Mutating a minibinder against a bacterial maltosyltransferase domain protein

The target was a bacterial alpha-1,4-glucan:maltose-1-phosphate maltosyltransferase C-terminal domain-containing protein.

Target sequence: MNEYFRPNLWTNTPDILPFVLQEGGRPAFMIRVALAATLSPLYGIYSGYELCENEALPGREEYLDSEKYQYKKRDWNAPGNIKDWIARLNKIRKENRALQGYTNLRFHDAENDAILFYSKMTAARDNIILVVVNLDPHRKQNSFVYVPIESFGQMESDAYQVQDLLSGATYTWRGRRNYVELDPDVQPAHIFLVRR

Starting binder sequence: RNLADVLGYFPAPIKEDGKYYVLVVTRGEAKKLVKEALKDVEVVGEAKNSAVVFKAKSKKEQEEIAKTIEKTVKDYLKS

Modelled complex:
Amino acid sequence: MNEYFRPNLWTNTPDILPFVLQEGGRPAFMIRVALAATLSPLYGIYSGYELCENEALPGREEYLDSEKYQYKKRDWNAPGNIKDWIARLNKIRKENRALQGYTNLRFHDAENDAILFYSKMTAARDNIILVVVNLDPHRKQNSFVYVPIESFGQMESDAYQVQDLLSGATYTWRGRRNYVELDPDVQPAHIFLVRR
Amino acid sequence: RNLADVLGYFPAPIKEDGKYYVLVVTRGEAKKLVKEALKDVEVVGEAKNSAVVFKAKSKKEQEEIAKTIEKTVKDYLKS
């Protein structure tokens, strides 16, 4: 690759981001950082508007380091901070090589228009991540989603396990069409690891 | 206007195998307006409810497509 990619999440649209965050509240902040963490291979995206509002030290990627950040969590007795959410996302990125690529991103169908569904997989298919995001910061949403099972060698009759890396829960899924639900007041996204 | 149309808004210029693309995550009326503004640009991928991939003929056109998308979404929010 002779030319770099510039993931340009929100840095070129200052009038858009403040509006959606103001109206969406805490779930919108959680949604935006989950998208940034899973759509882009670069940690630099956290140096945008959202990181500045968390009183982050701009340009310090270790700001997302769980140990240093965890000491500061005692200061987050202020209601509504999302520091634990960010730390969890950082850990997931660190542990999953599929999230460190850019050109392996694929979007897939969901039956509910409020649900965004996409995947990232390593070329060897030894790390397969499925991401589900509720784009409605105010309402619980559910949907059937269409999993790209052919990409990891499964057929409609096959069962496979998915583990939600955010909650730790494991589900048995079968075939392409599978059920998801997301309450923005609990968890506005799933980050599933496909277990073989 | 609907917040969900743009909460996931993500315009990503992509270069792969010497070819230029713009991925945009947006939905609903905002997506419709983006596709209308770029109706002369080839679409090479689409998730029906949330995303479109446009193919650019050059890096210059890729930048123009990205600017058009940004203006379109910005205008949608002002409406």
């Amino acid at each position: 690759m002779n030319e770099y990619f510039r993931p340009n999440l929100w840095t070129n649209t200052p009038d858009i981001l403040p509006f959606v965050l103001q109206e969406g509240g805490r779930p919108a902040f959680m949604i935006r950082v989950a998208l940034a963490a899973t759509l882009s291979p670069l940690y630099g995206i956290y140096s945008g508007y959202e990181l500045c509002e968390n009183e982050a030290l701009p340009g310090r990627e270790e700001y997302l380091d769980s140990e240093k950040y965890q000491y500061k969590k005692r200061d987050w007795n202020a209601p509504g901070n999302i520091k634990d959410w960010i730390a969890r996302l950082n850990k997931i990125r660190k542990e999953n090589r599929a999230l460190q690529g850019y050109t392996n991103l694929r979007f897939h169908d969901a039956e509910n228009d409020a649900i965004l569904f996409y995947s990232k997989m390593t070329a060897a298919r030894d790390n397969i991540i499925l991401v589900v995001v509720n784009l409605d910061p105010h309402r619980k949403q559910n949907s059937f989603v269409y999993v790209p099972i052919e990409s990891f060698g499964q057929m409609e009759s096959d069962a496979y396990q998915v583990q939600d890396l955010l909650s730790g829960a494991t589900y048995t899924w079968r075939g392409r069409r599978n059920y998801v639900e997301l309450d923005p007041d609990v968890q506005p996204a799933h980050i599933f690891l496909v277990r073989r | 206007r609907n917040l969900a149309d743009v909460l996931g808004y993500f315009p990503a210029p992509i270069k792969e195998d010497g070819k230029y693309y713009v991925l945009v995550v947006t939905r609903g009326e905002a997506k419709k307006l983006v596709k209308e503004a770029l109706k002369d640009v080839e679409v090479v991928g689409e998730a029906k409810n949330s995303a479109v991939v446009f193919k650019a003929k050059s890096k210059k056109e890729q930048e123009e497509i990205a600017k058009t998308i940004e203006k379109t979404v910005k205008d949608y929010l002002k409406s």

Every structure and every statement about binding here came from computational prediction, not measurement.

The first design carried V6R+Y20F+K48Y+E70R, and predicted binding fell sharply. The binder's Val6 had grazed target Val20, and its Glu70 had rested against target Thr13. The mutant could not be placed reliably on the target, so its contacts offered no explanation. The starting binder remained the current lead.

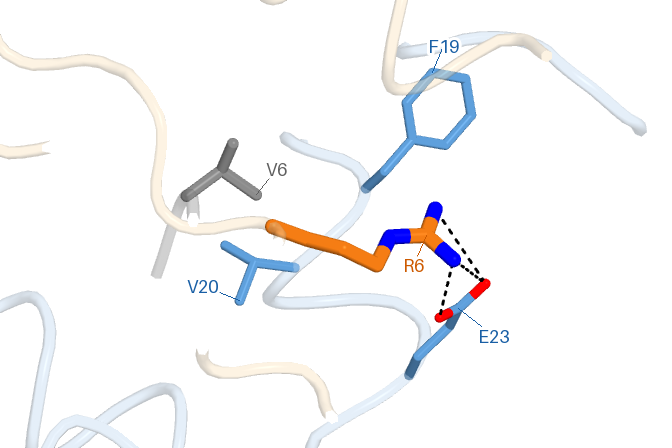
V6R is shown near target Phe19, Val20 and Glu23, with the old side chain gray, the new one orange and target residues blue. Throughout, dashed lines are the polar contacts of just the one model drawn; some don't hold up in repeat predictions, and the text doesn't count them.

What E46Q produced was essentially unaltered predicted binding. Neither glutamate nor its neutral counterpart glutamine made steady contact from this position on the binder's third strand, which may be why the charge mattered little. The mutation was not kept.

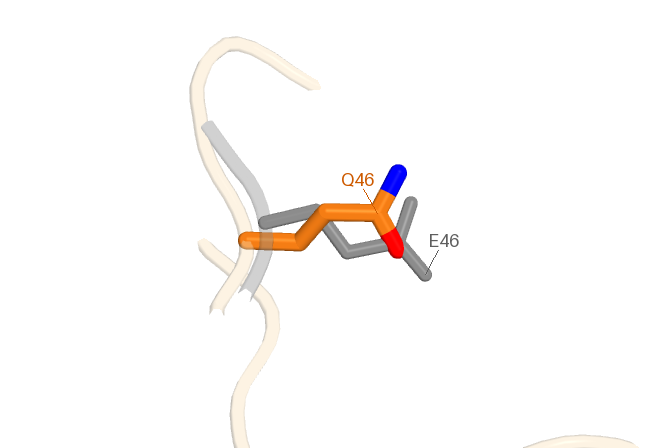
E46Q is shown, with no target residue close enough to draw.

Relative to the current lead, V6F+F10I+K15Y+K59G made the modelled interaction neither stronger nor weaker. At binder position 10, isoleucine kept the contact with target Leu9 and exchanged Leu39 for Leu35, plausibly an even hydrophobic trade. The binder's Tyr15 reached target Asn2, while its Phe6 still only brushed target Val20. The lead stayed unchanged.

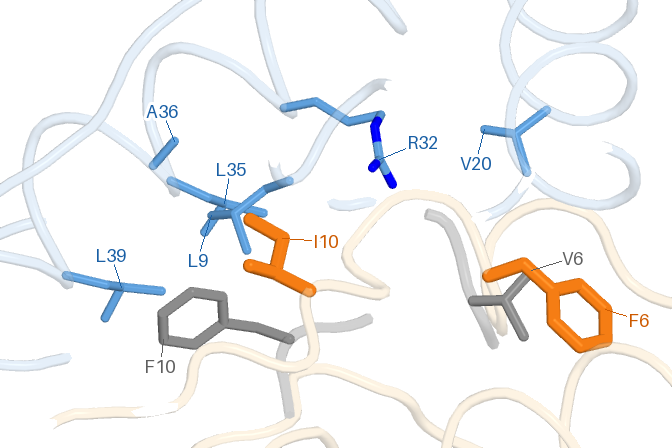
F10I and V6F are shown with target Leu9, Val20, Leu35 and Leu39.

Carrying L7R+E16K, the binder was predicted to bind far better than the current lead. Its loop residue Leu7 had nestled among target Val20, Ala28, Ile31, Arg32 and Pro137. In a shifted pose, Arg7 formed a salt bridge with target Glu23 and lay against Pro137 and His138, despite the like charge of target Arg139 nearby. Binder Lys16 only skimmed target Tyr102 and Thr103. The new charge pair was a plausible contributor, though neither mutation was tested alone. This design became the current lead.

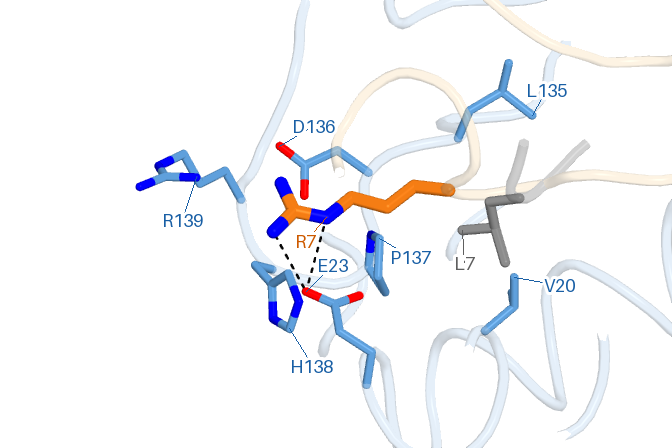
L7R is shown with target Val20, Glu23, Pro137, His138 and Arg139.

With G45E, predicted binding rose. Glycine on the binder's third strand had made no lasting contact. Glutamate reached target Arg106 and Phe107, forming a salt bridge with the arginine and a hydrogen bond to the phenylalanine's backbone. An acidic side chain apparently suited this previously unused polar site, and the mutation joined the current lead.

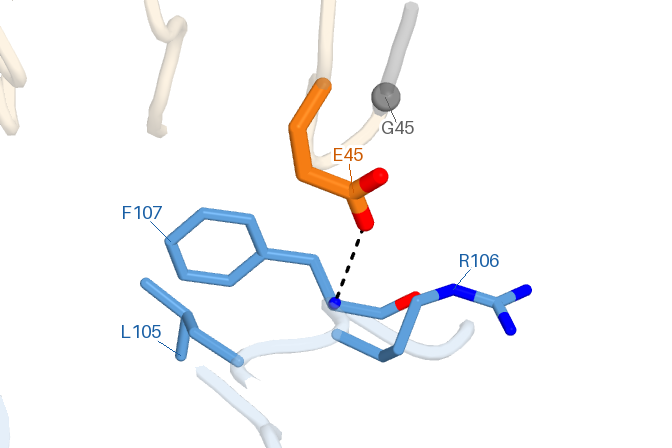
G45E is shown with target Leu105, Arg106 and Phe107.

E45Y+S50M+A66F+K74E produced much weaker predicted binding and was discarded. Binder Tyr45 kept the hydrogen bond to target Phe107 but, being neutral, lost the salt bridge to Arg106. Reversing the charge at binder position 74 took it from target Asp15 and Ile16 to Thr13, perhaps through repulsion by the aspartate. The pose also moved, and no single mutation could be blamed.

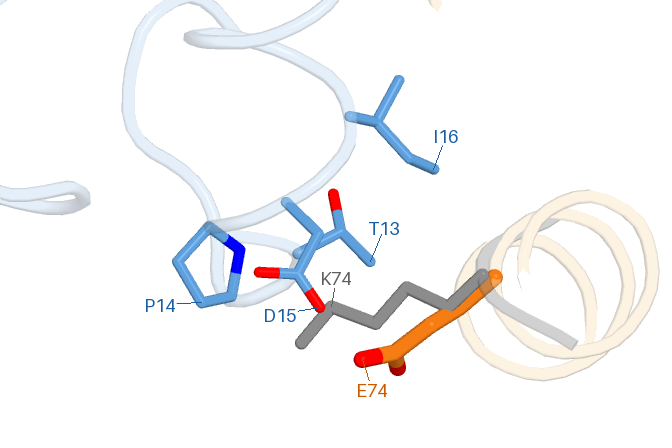
K74E is shown with target Thr13, Pro14, Asp15 and Ile16.

Compared with the current lead, P11I+I14R+K16R+V25I made the computed interaction far weaker. Binder Ile14 had leaned on target Tyr102, whereas Arg14 hydrogen-bonded to the backbone of target Leu39. Binder Ile25 preserved valine's contacts with target Leu116 and Leu135. As the binder repositioned, its Glu45 lost target Arg106, a cost that new hydrogen bonds seemingly could not repay. None of these mutations was kept.

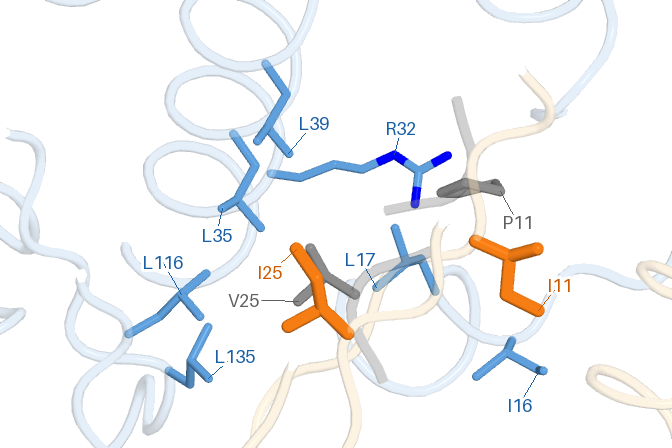
V25I and P11I are shown with target Ile16, Arg32, Leu116 and Leu135.

With P11L alone, the binder was expected to bind far worse than the current lead. Its Pro11 had scarcely touched target Arg32. Leucine reached target Asn8, but the pose changed, separating binder Leu3 from target Phe19 and binder Arg7 from target Pro137 and His138. Accommodating leucine may have cost these distant contacts, and proline stayed.

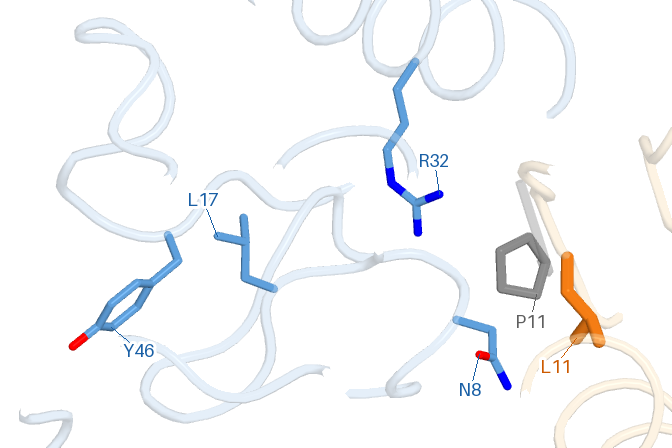
P11L is shown with target Asn8, Leu17, Arg32 and Tyr46.

For R1V+R27L, predicted binding went steeply downward. Binder position 1 made no steady contact in either form. Binder Arg27, however, had hydrogen-bonded to the backbone of target Asp113 and lain against Ala114 and Leu135. A leucine side chain cannot donate that bond, and it made only glancing contacts. The shifted binder also lost its salt bridge to target Glu23. R27L seemed the likelier cause, and both mutations were dropped.

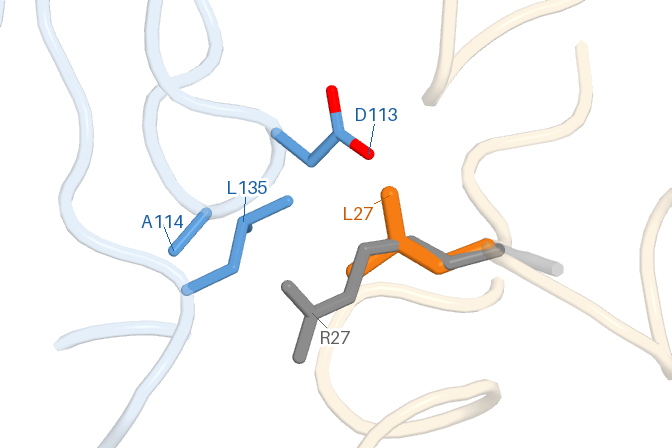
R27L is shown with target Asp113, Ala114 and Leu135.

What E46D produced was much weaker modelled binding, so it was not retained. Binder Glu46 had only brushed target Phe107, and the shorter aspartate made no steady contact. Neighbouring Glu45 stopped packing against target Arg106, suggesting a disturbed strand, but the contacts did not explain so large a loss.

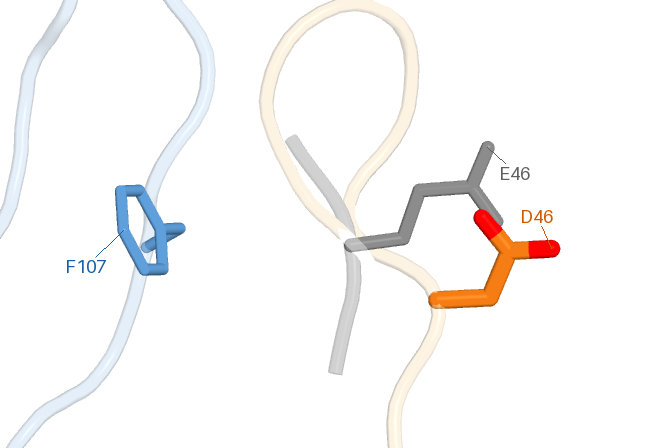
E46D is shown with target Phe107.

Relative to the current lead, Y9F+I14F weakened the predicted interaction greatly. Binder Phe9 still met target Ile16, and binder Phe14 kept target Tyr102 while adding Phe5. The pose shifted, perhaps in response to the missing hydroxyl or the added ring, but the contacts gave no clear reason for the decline. The pair was set aside.

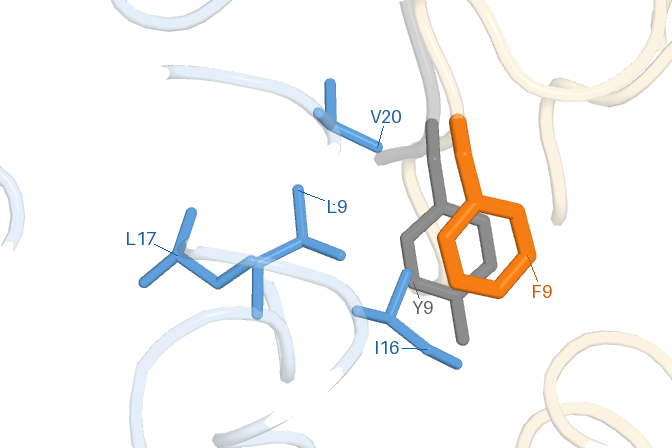
Y9F is shown with target Leu9, Ile16, Leu17 and Val20.

Carrying R7L+P11M, the binder was predicted to bind much like the current lead, which stayed in place. Binder Leu7 gave up the salt bridge but settled against target Phe19, Glu23 and Pro137, while binder Met11 found no steady partner. In this combination, then, neither Arg7 nor Pro11 was indispensable, possibly because hydrophobic packing compensated for the charge pair.

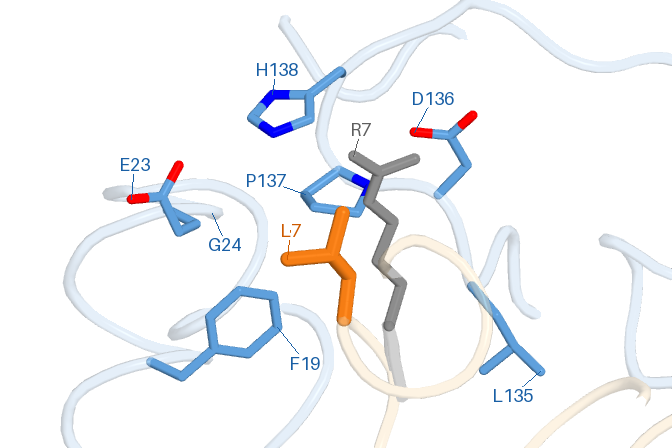
R7L is shown with target Phe19, Glu23, Pro137 and His138.

With R1Y+R7K+Y9V+N49S, computed binding dropped a long way. Binder Lys7 preserved the salt bridge to target Glu23 but left Pro137 and His138. The binder's smaller Val9 no longer reached target Ile16, and its Ser49 lost the hydrogen bond to target Asp113. Keeping the charge pair was apparently not enough in the altered pose, and the design was rejected.

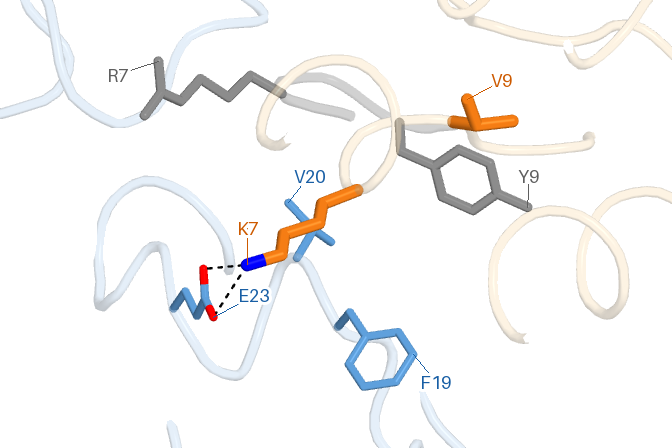
R7K and Y9V are shown with target Phe19, Val20 and Glu23, the old binder overlaid on the new pose.

G8L+K59H+E70N+V73M produced far weaker predicted binding and was not carried forward. Binder Gly8 had sat lightly beside target Val20, Ile31, Leu35 and Leu135. Leucine pressed against target Arg32 and Leu35, and its bulk may have displaced the loop. Binder Tyr9 and Met73 both lacked the former contact with target Ile16, and the salt bridge to target Glu23 broke.

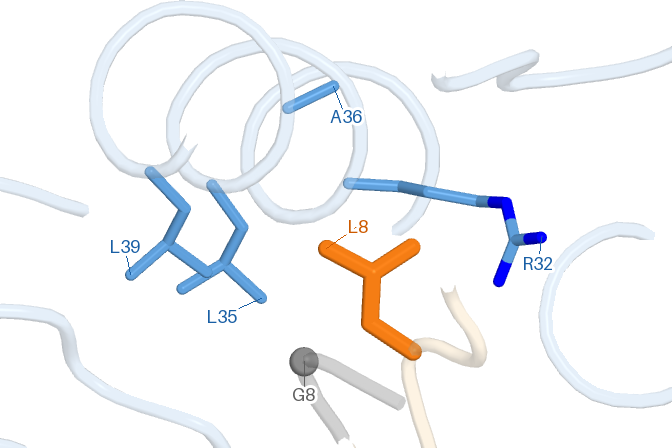
G8L is shown with target Arg32, Leu35, Ala36 and Leu39, the old binder overlaid on the new pose.

Against the current lead, Y9F+I14F+E46D+E63K made the modelled interaction much weaker. Binder Phe9 touched target Thr13 and Ile16, but in the shifted pose binder positions 14 and 16 both let go of target Tyr102. This design combined mutations that had already fared poorly, and adding Lys63, which had no steady target contact, did not rescue them. The lead was unchanged.

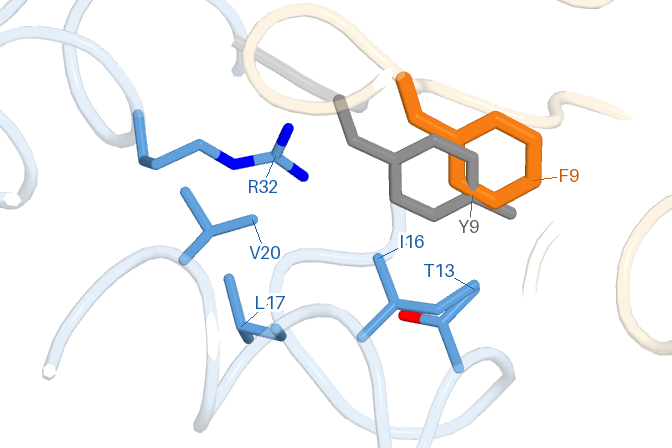
Y9F is shown with target Thr13, Ile16, Val20 and Arg32.

Carrying R1G+K16E+N49F+K74Y, the binder was predicted to bind better than the current lead, and replaced it. Where its Lys16 had simply rested on target Tyr102, the restored glutamate hydrogen-bonded to the backbone of Tyr102 and Thr103, a role suited to a carboxylate. Binder Phe49 gave up a hydrogen bond but lay against target Asn112 and Asp113. Binder Tyr74 covered target Pro14 and Ile16, where lysine had met Asp15 and Ile16, while binder Gly1 made no steady contact. Both backbone bonding and aromatic packing may have helped, but their shares could not be separated.

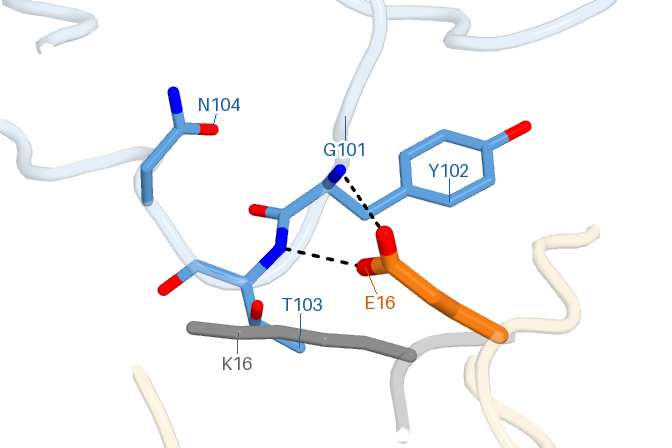
K16E is shown with target Gly101, Tyr102, Thr103 and Asn104.

That design was the best overall, with far better predicted binding than the start. Because position 16 had returned to glutamate, its net mutations were R1G+L7R+G45E+N49F+K74Y.

Final binder sequence: GNLADVRGYFPAPIKEDGKYYVLVVTRGEAKKLVKEALKDVEVVEEAKFSAVVFKAKSKKEQEEIAKTIEKTVYDYLKS

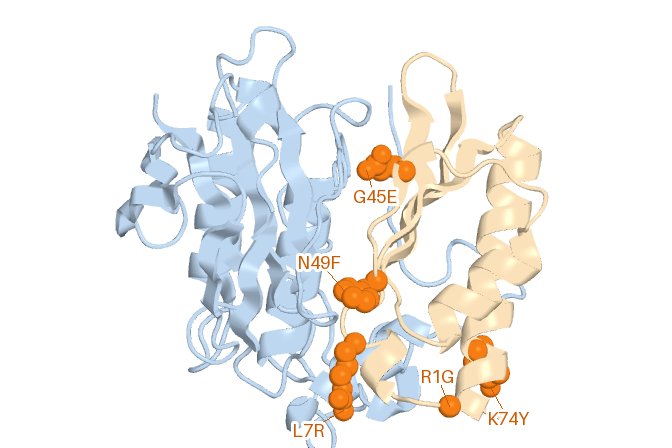
The final complex is shown with the target pale blue, the binder pale orange and side chains that differ from the start as orange spheres.

For this target, the predictions favored hydrophobic packing supported by well-placed polar groups. Binder Phe10 and Leu23 met the nonpolar surface around target Leu39, and binder Val25 met target Leu116 and Leu135. The binder's Tyr9, Val73 and Tyr74 gathered around target Ile16, its Ile14 rested on target Tyr102, and its small Ala47 and Ala51 lay against target Phe107.

Among polar choices, glutamate at binder position 45, beside target Arg106 and Phe107, had the clearest support because it was tested alone. The favored design also placed Arg27 at target Asp113, Glu16 at the backbone of target Tyr102 and Thr103, and Arg7 at target Glu23, although leucine matched Arg7 in one combination. The predictions argued directly against P11L and E46D in the binder. Less certainly, since these came in groups, they disfavored bulk at binder position 8, a small residue at 9, arginine or phenylalanine at 14, loss of Arg27 and an acid at 74.